# Shaping a minibinder against regulator of G-protein signaling 10

The target is regulator of G-protein signaling 10, isoform X2, from Lacertinae lizards, and the sequence may cover just one domain. Its binding site combines helices and loops, with exposed hydrophobic side chains among charged and polar ones.

Target: MEKINDSDSKPSSSHQSLNGTTRWATSLENLLEDPEGVKRFREFLKKEFSEENVLFWLACEEFKKIKDEKQMQAKANEIYMTFLSSKASFQVNVEGQSRLDESILEKPHPLMFQRLQDQIFSLMKYDSYSRFLKSEVFLKLKQTEEQEENIPDAQTVAKRASRIYNT

Starting binder, 68 residues: SEVLREFEEKLEKMISIYGRRLDELLKEYEKYKGTSKGELVLWLIKVLIEHAENKFKKLFEDYEKAIQ

The two are predicted to dock like this:
Amino acid sequence: MEKINDSDSKPSSSHQSLNGTTRWATSLENLLEDPEGVKRFREFLKKEFSEENVLFWLACEEFKKIKDEKQMQAKANEIYMTFLSSKASFQVNVEGQSRLDESILEKPHPLMFQRLQDQIFSLMKYDSYSRFLKSEVFLKLKQTEEQEENIPDAQTVAKRASRIYNT
Amino acid sequence: SEVLREFEEKLEKMISIYGRRLDELLKEYEKYKGTSKGELVLWLIKVLIEHAENKFKKLFEDYEKAIQ
């Protein structure tokens, strides 16, 4: 029970610190780079029946990392059937998906979804993301982070005093 | 039935959420019409209507399949 559990302390670390919600509010790019940000944004989008937008965006990000042609082909078909076909379970509202015919699905390239991905990003940026930053879920997270900075417990106060004294 | 209740609950939620969002956007449009922000709001209204139409269509299609 010595000081091994510094990481067990409830004071925010650099990645889960009070800067988390500040980074999310700075840009949608920052929100989507943080797994906790993505988790919270997905929860918000579910309430608005639009979770498919961020799921599509994330799938396109993962697609661009695939180097093996067979894996890329399989993933391209999965993305198309999941998000873009008229029968898709998670259909996104984009324009130009008809340019994705059988020939490009048989010989895909990493940026084949980029134009569609950019449309969904812009939609989220000017719509869902704007509302998320005003949502109860976001404001409560921000307030909780601020309260942890301003109302330290005894263990947090001792830890802060120790850092100040040693630096 | 369970299928009908789930359908009715989702339908009511969708009507409430989309209706509130449309009301808010219409107020924003009135406030900013004639400006570039007004054009952005008009685009958001168009996208909301298209999104809602697709979601209601899907909801009714799923219900019709479930009761067959």

Binder helix 1 lies against target loop residue F49 and reaches target E48, D127 and R131. Helix 2 covers target L123 and Y126 and hydrogen-bonds to the target's loops at F49 and N93.

All structures and outcomes here come from computation, not from experiment. Each design modifies the best one so far, called the reference. Residues belong to the binder unless marked as the target's.

## Helix 2 and its neighbors

Design 1. K10 touches target F49, V47 meets target L123, Y18 grazes target E48 and F49, and N54 grazes target N93. What does K10→E + Y18→S + V47→A + N54→L do?

Result: Predicted affinity is about the same, and the reference stays. S18 loses contact and A47 trades target L123 for a backbone hydrogen bond with target N93, while L54 settles against target Q91 and N93. Gains and losses may cancel.

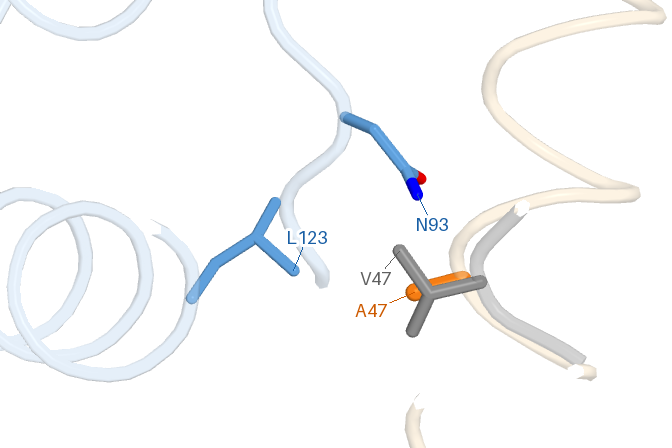
V47→A near target N93 and L123, with the old side chain gray, the new one orange and target residues blue. Each close-up shows one of several predicted models, with close polar atoms joined by dashes; the text follows the consensus of the predictions, so the two can differ.

Design 2. V47 meets target L123, while H51 touches target S50 and hydrogen-bonds to the target's F49 backbone. How does V47→I + H51→N fare?

Result: Predicted affinity increases, and this becomes the reference. I47 keeps target L123, and N51 hydrogen-bonds to target N93. The larger hydrophobe, the compact amide or both may fit better.

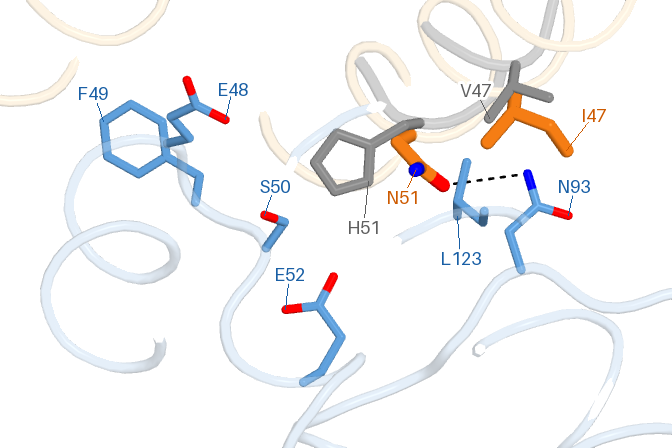
V47→I and H51→N with target F49, S50, N93 and L123.

Design 3. K13 skims target F49, and L40 rests on target Y126. What follows from K13→H + L40→Y?

Result: The pair is predicted to weaken binding greatly. Both new rings contact those same partners, but I47 leaves target L123 and N51 switches from target N93 to target E52. The bulkier tyrosine may disturb how helix 2 sits.

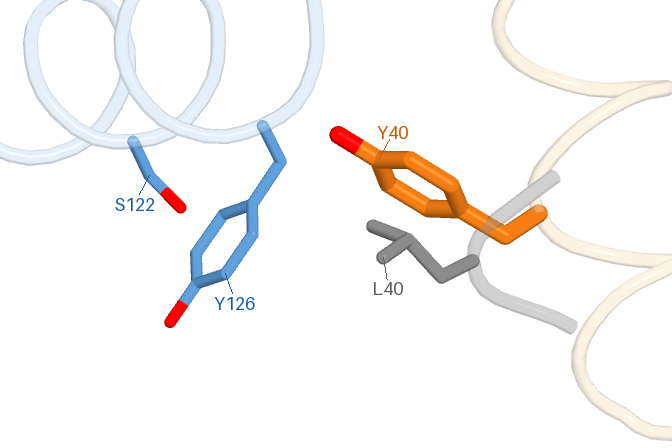
L40→Y beside target S122 and Y126.

Design 4. L44 lies against target D127. Does L44→M matter?

Result: It is predicted to be harmless, but is not kept. Flexible M44 also reaches target Y126, a gain perhaps offset as E50 and N51 lose their hydrogen bonds to target N93.

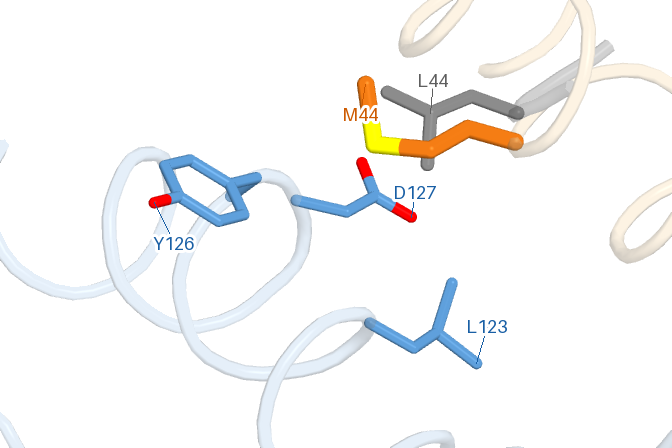
L44→M with target L123, Y126 and D127.

## Around target F49 and Y126

Design 5. M14, on helix 1, sits against target F49. What happens with M14→D?

Result: Predicted affinity decreases sharply, and the binder cannot be placed reliably. Burying a short, charged side chain against an aromatic ring is probably costly.

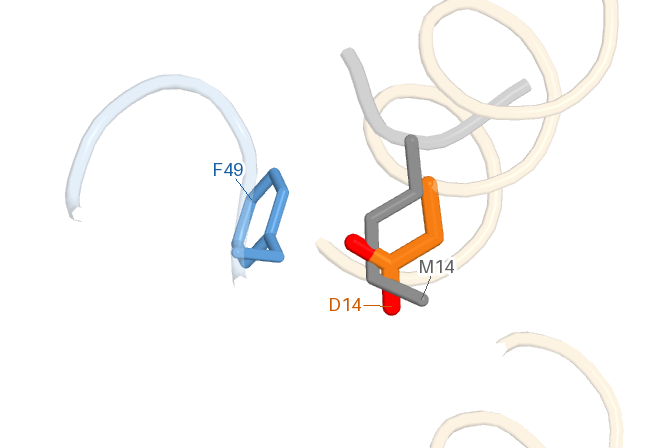
M14→D beside target F49.

Design 6. Y18, L40 and L44 contact target F49, Y126 and D127 respectively, and N54 grazes target Q91. What about Y18→K + L40→I + L44→M + N54→A?

Result: The set is predicted to be harmful. K18 hydrogen-bonds to the target backbone at E48 and F49, I40 keeps target Y126, and M44 spans target L123, Y126 and D127. Since M44 alone is tolerated, the cost may lie elsewhere, perhaps in the lost ring at 18.

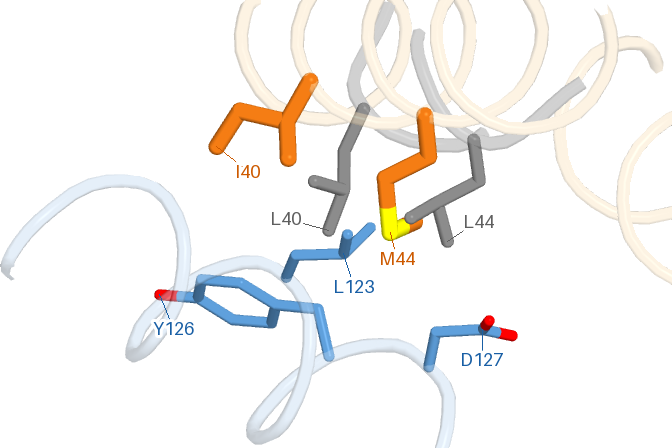
L40→I and L44→M with target L123, Y126 and D127.

Design 7. I17 touches target F49, L44 meets target D127, K46 forms a salt bridge with target E95, and N54 skims target Q91. What does I17→P + L44→M + K46→M + N54→A bring?

Result: Predicted affinity falls steeply, with no dependable binding arrangement. Proline likely distorts helix 1, and methionine cannot keep the salt bridge, though neither effect is isolated.

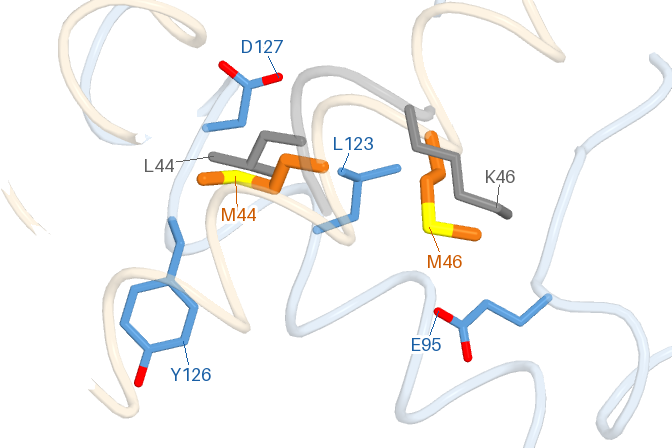
L44→M and K46→M with target E95, L123, Y126 and D127.

Design 8. L40 rests on target Y126, and E50 hydrogen-bonds to target N93. How does L40→S + E50→R compare?

Result: It is predicted to be very harmful. S40 loses contact, while R50 keeps target N93 and takes over K46's salt bridge to target E95. Moving a salt bridge probably cannot repay the lost hydrophobic contact.

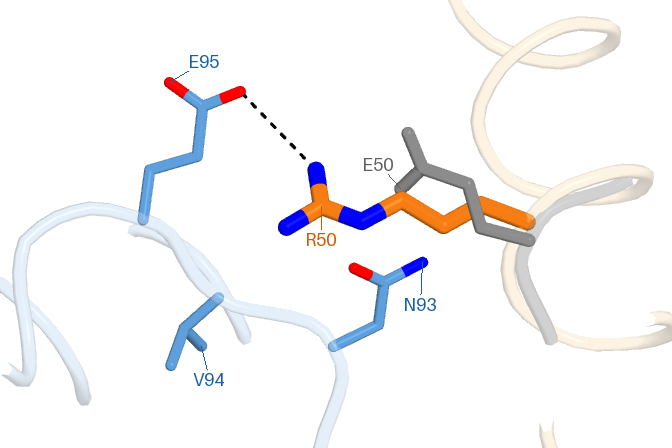
E50→R with target N93, V94 and E95.

## Helix 1 and the charged margins

Design 9. R21 pairs with target D127 while lying against the like-charged target R131, and L40 covers target Y126. What is the effect of R21→E + L40→A?

Result: A large decrease in predicted affinity follows, and the binder's placement is uncertain. Glutamate may be repelled by target E48 and D127, while alanine may be too short to reach target Y126.

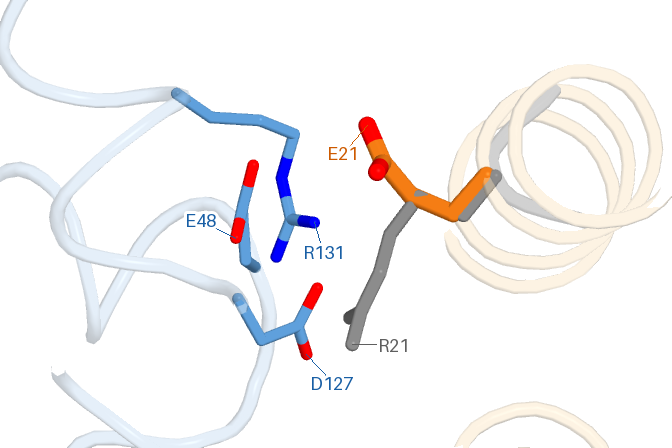
R21→E, laid onto the earlier design's pose, with target E48, D127 and R131.

Design 10. Y18 leans on target F49. What does Y18→I do?

Result: This change alone is predicted to weaken binding greatly. I18 makes no lasting contact, suggesting that hydrophobicity without a ring's reach is insufficient. Design 1 tolerates serine here, but among other changes and from a reference where Y18 hardly engages the target.

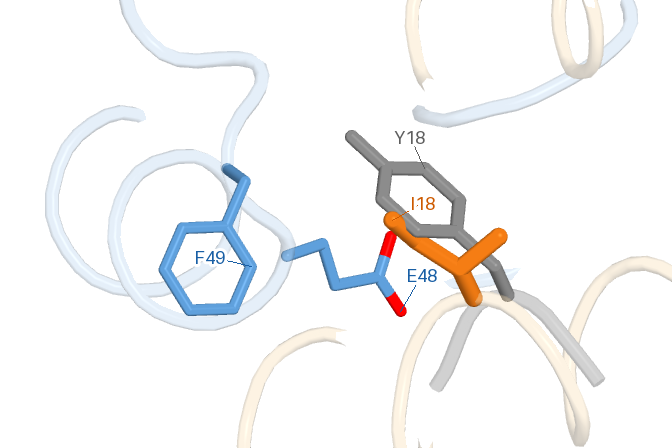
Y18→I beside target E48 and F49.

Design 11. R21 forms a salt bridge with target D127 and touches target R131. How does R21→Q fare?

Result: It is predicted to be helpful and joins the reference. Q21 hydrogen-bonds to target E48 and still touches target R131, while L44 gains target Y126. Relief of charge repulsion plausibly helps outweigh the lost bridge in this setting.

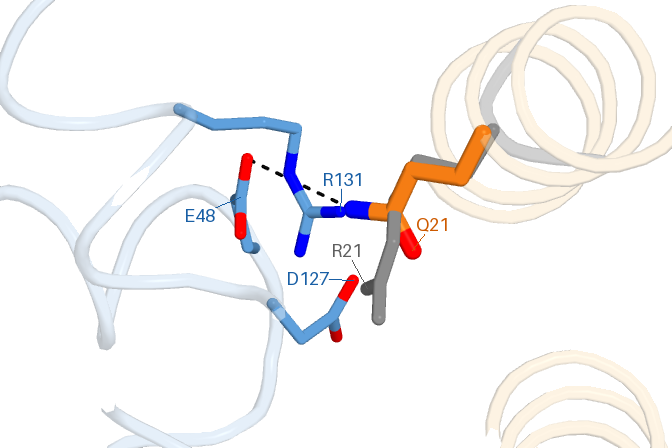
R21→Q with target E48, D127 and R131.

Design 12. K13 and Y18 touch target F49, L40 meets target Y126, and E50 hydrogen-bonds to target N93. What follows from K13→F + Y18→H + L40→Y + E50→N?

Result: Predicted affinity decreases greatly. F13 contacts target E48 and F49, and Y40 adds a hydrogen bond to target S122. However, the binder shifts, I17 and H18 lose target F49, and W43 loses target L123. The new contacts appear to be poor substitutes.

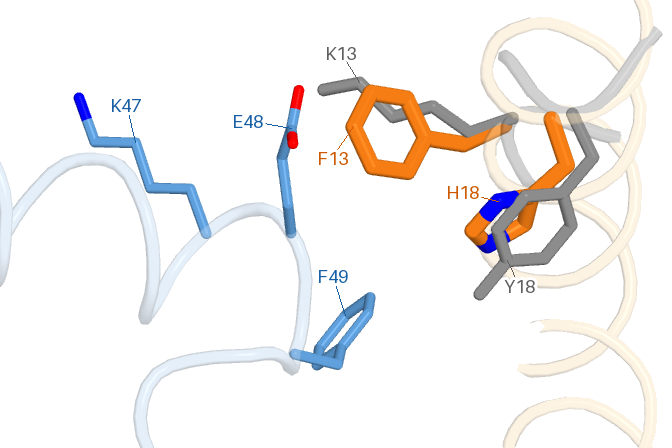
K13→F and Y18→H with target K47, E48 and F49, the old binder laid onto the new pose.

Design 13. K13 touches target F49, and E50 bonds to target N93. What about K13→R + E50→A?

Result: Predicted affinity hardly moves, so the reference stands. R13 keeps target F49. A50 only grazes target N93, but N54 now hydrogen-bonds to it, perhaps compensating.

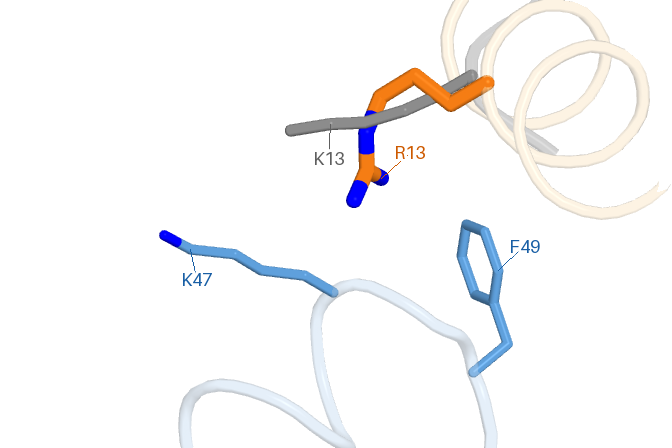
K13→R near target K47 and F49.

## Across both helices

Design 14. K10 and K13 touch target F49, W43 covers target S122 and L123, and K46 pairs with target E95. What does K10→L + K13→Q + W43→H + K46→A do?

Result: The combination is predicted to be strongly harmful. Q13 keeps target F49, L10 and A46 lose contact, and H43 touches target E95 instead of the target helix. Losing both tryptophan's broad surface and the salt bridge is a likely cause.

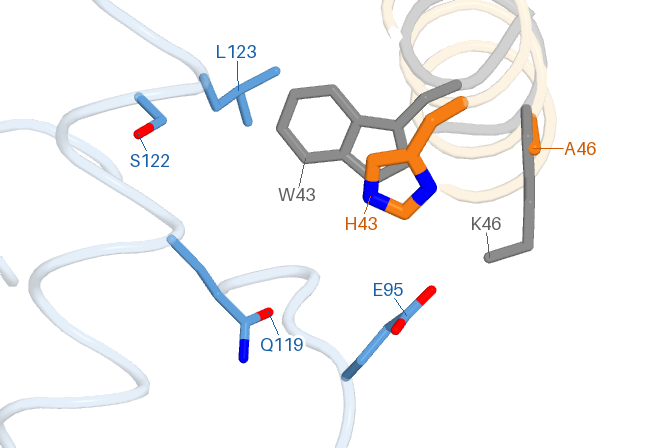
W43→H and K46→A with target E95, Q119, S122 and L123.

Design 15. I17 contacts target E48 and F49, Y18 target F49, Q21 target E48 and R131, and K46 target E95. How does I17→F + Y18→F + Q21→R + K46→R compare?

Result: It is predicted to strengthen binding and becomes the reference. Both phenylalanines meet target F49, while R21 and R46 form salt bridges with target D127 and E95 respectively. N51 gains a hydrogen bond to the target's F49 backbone, and N54 to target N93. Aromatic packing may contribute, but no change is isolated, and the restored arginine need not itself help.

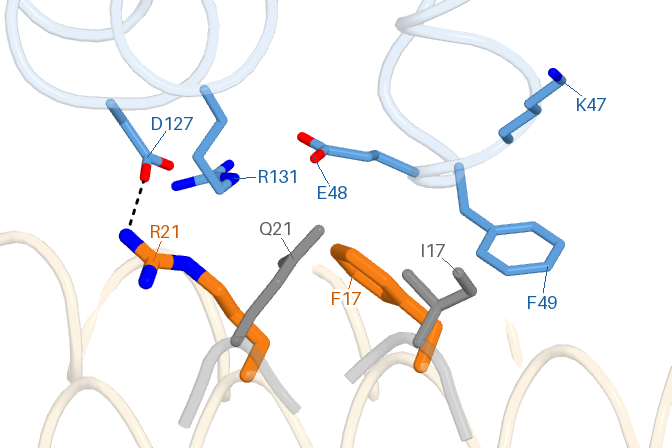
I17→F and Q21→R with target E48, F49, D127 and R131.

Design 16. K13 now only skims target F49, while F17 lies against target E48 and F49. What happens with K13→W + F17→A?

Result: Predicted affinity drops sharply. A17 scarcely reaches target F49, and W13 finds no stable partner. A ring at 13 apparently cannot replace one at 17.

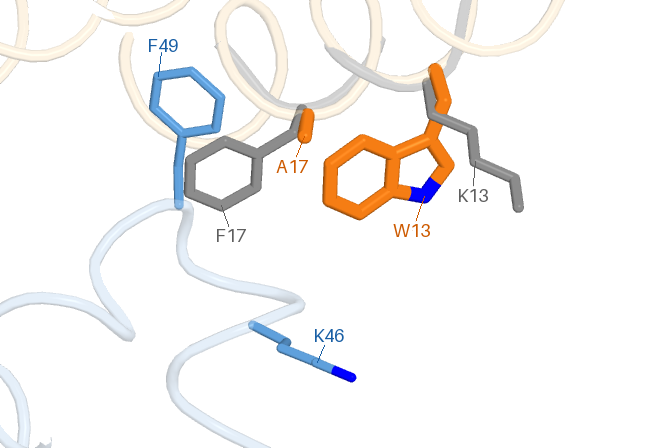
K13→W and F17→A with target K46 and F49, the old binder laid onto the new pose.

Design 17. M14 contacts target F49 and L44 target D127, while K13 and K58 graze target F49 and S89 respectively. What does K13→R + M14→F + L44→V + K58→D bring?

Result: Binding is predicted to weaken greatly. The changed residues keep their partners, but F18 leaves target F49 and K55 loses its hydrogen bond to that residue's backbone. Rigid F14 may crowd its neighbors, though the other changes could contribute.

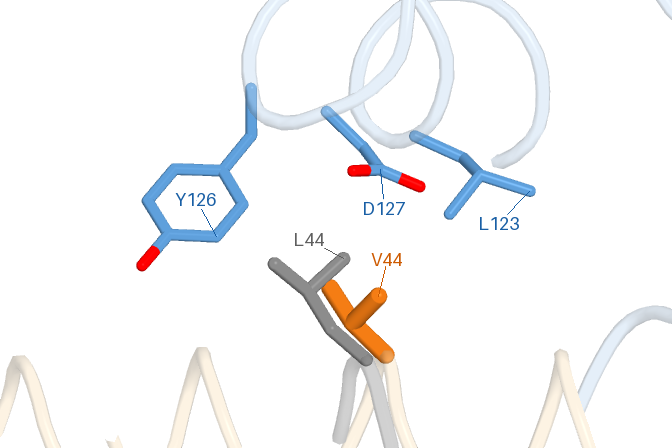
L44→V with target L123, Y126 and D127.

## The whole interface

Design 15 is the best overall, with predicted affinity far above the start and a confidently modelled interface. It carries I17→F + Y18→F + K46→R + V47→I + H51→N.

Final binder: SEVLREFEEKLEKMISFFGRRLDELLKEYEKYKGTSKGELVLWLIRILIENAENKFKKLFEDYEKAIQ

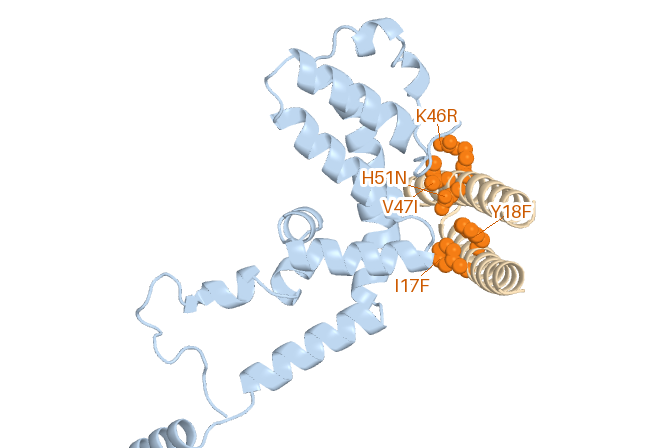
The final complex, with the target pale blue, the binder pale orange and side chains that differ from the start as orange spheres.

On helix 1, the predictions favor surrounding target F49 with flexible M14 and aromatic rings at 17 and 18. Position 21 accepts glutamine or arginine.

On helix 2, they favor leucine at 40 against target Y126, broad W43 and aliphatic I47 over target L123, leucine or methionine at 44, and a positive charge at 46 for target E95. N51, N54 and K55 supply hydrogen bonds to the target's loops, and K55 also pairs with target E52.

The clearest changes to avoid are aspartate at 14 and isoleucine at 18. Combined changes also argue, less directly, against phenylalanine at 14, proline or alanine at 17, glutamate at 21, and replacing L40 or W43. New contacts at the edges seldom appear to make up for lost hydrophobic packing.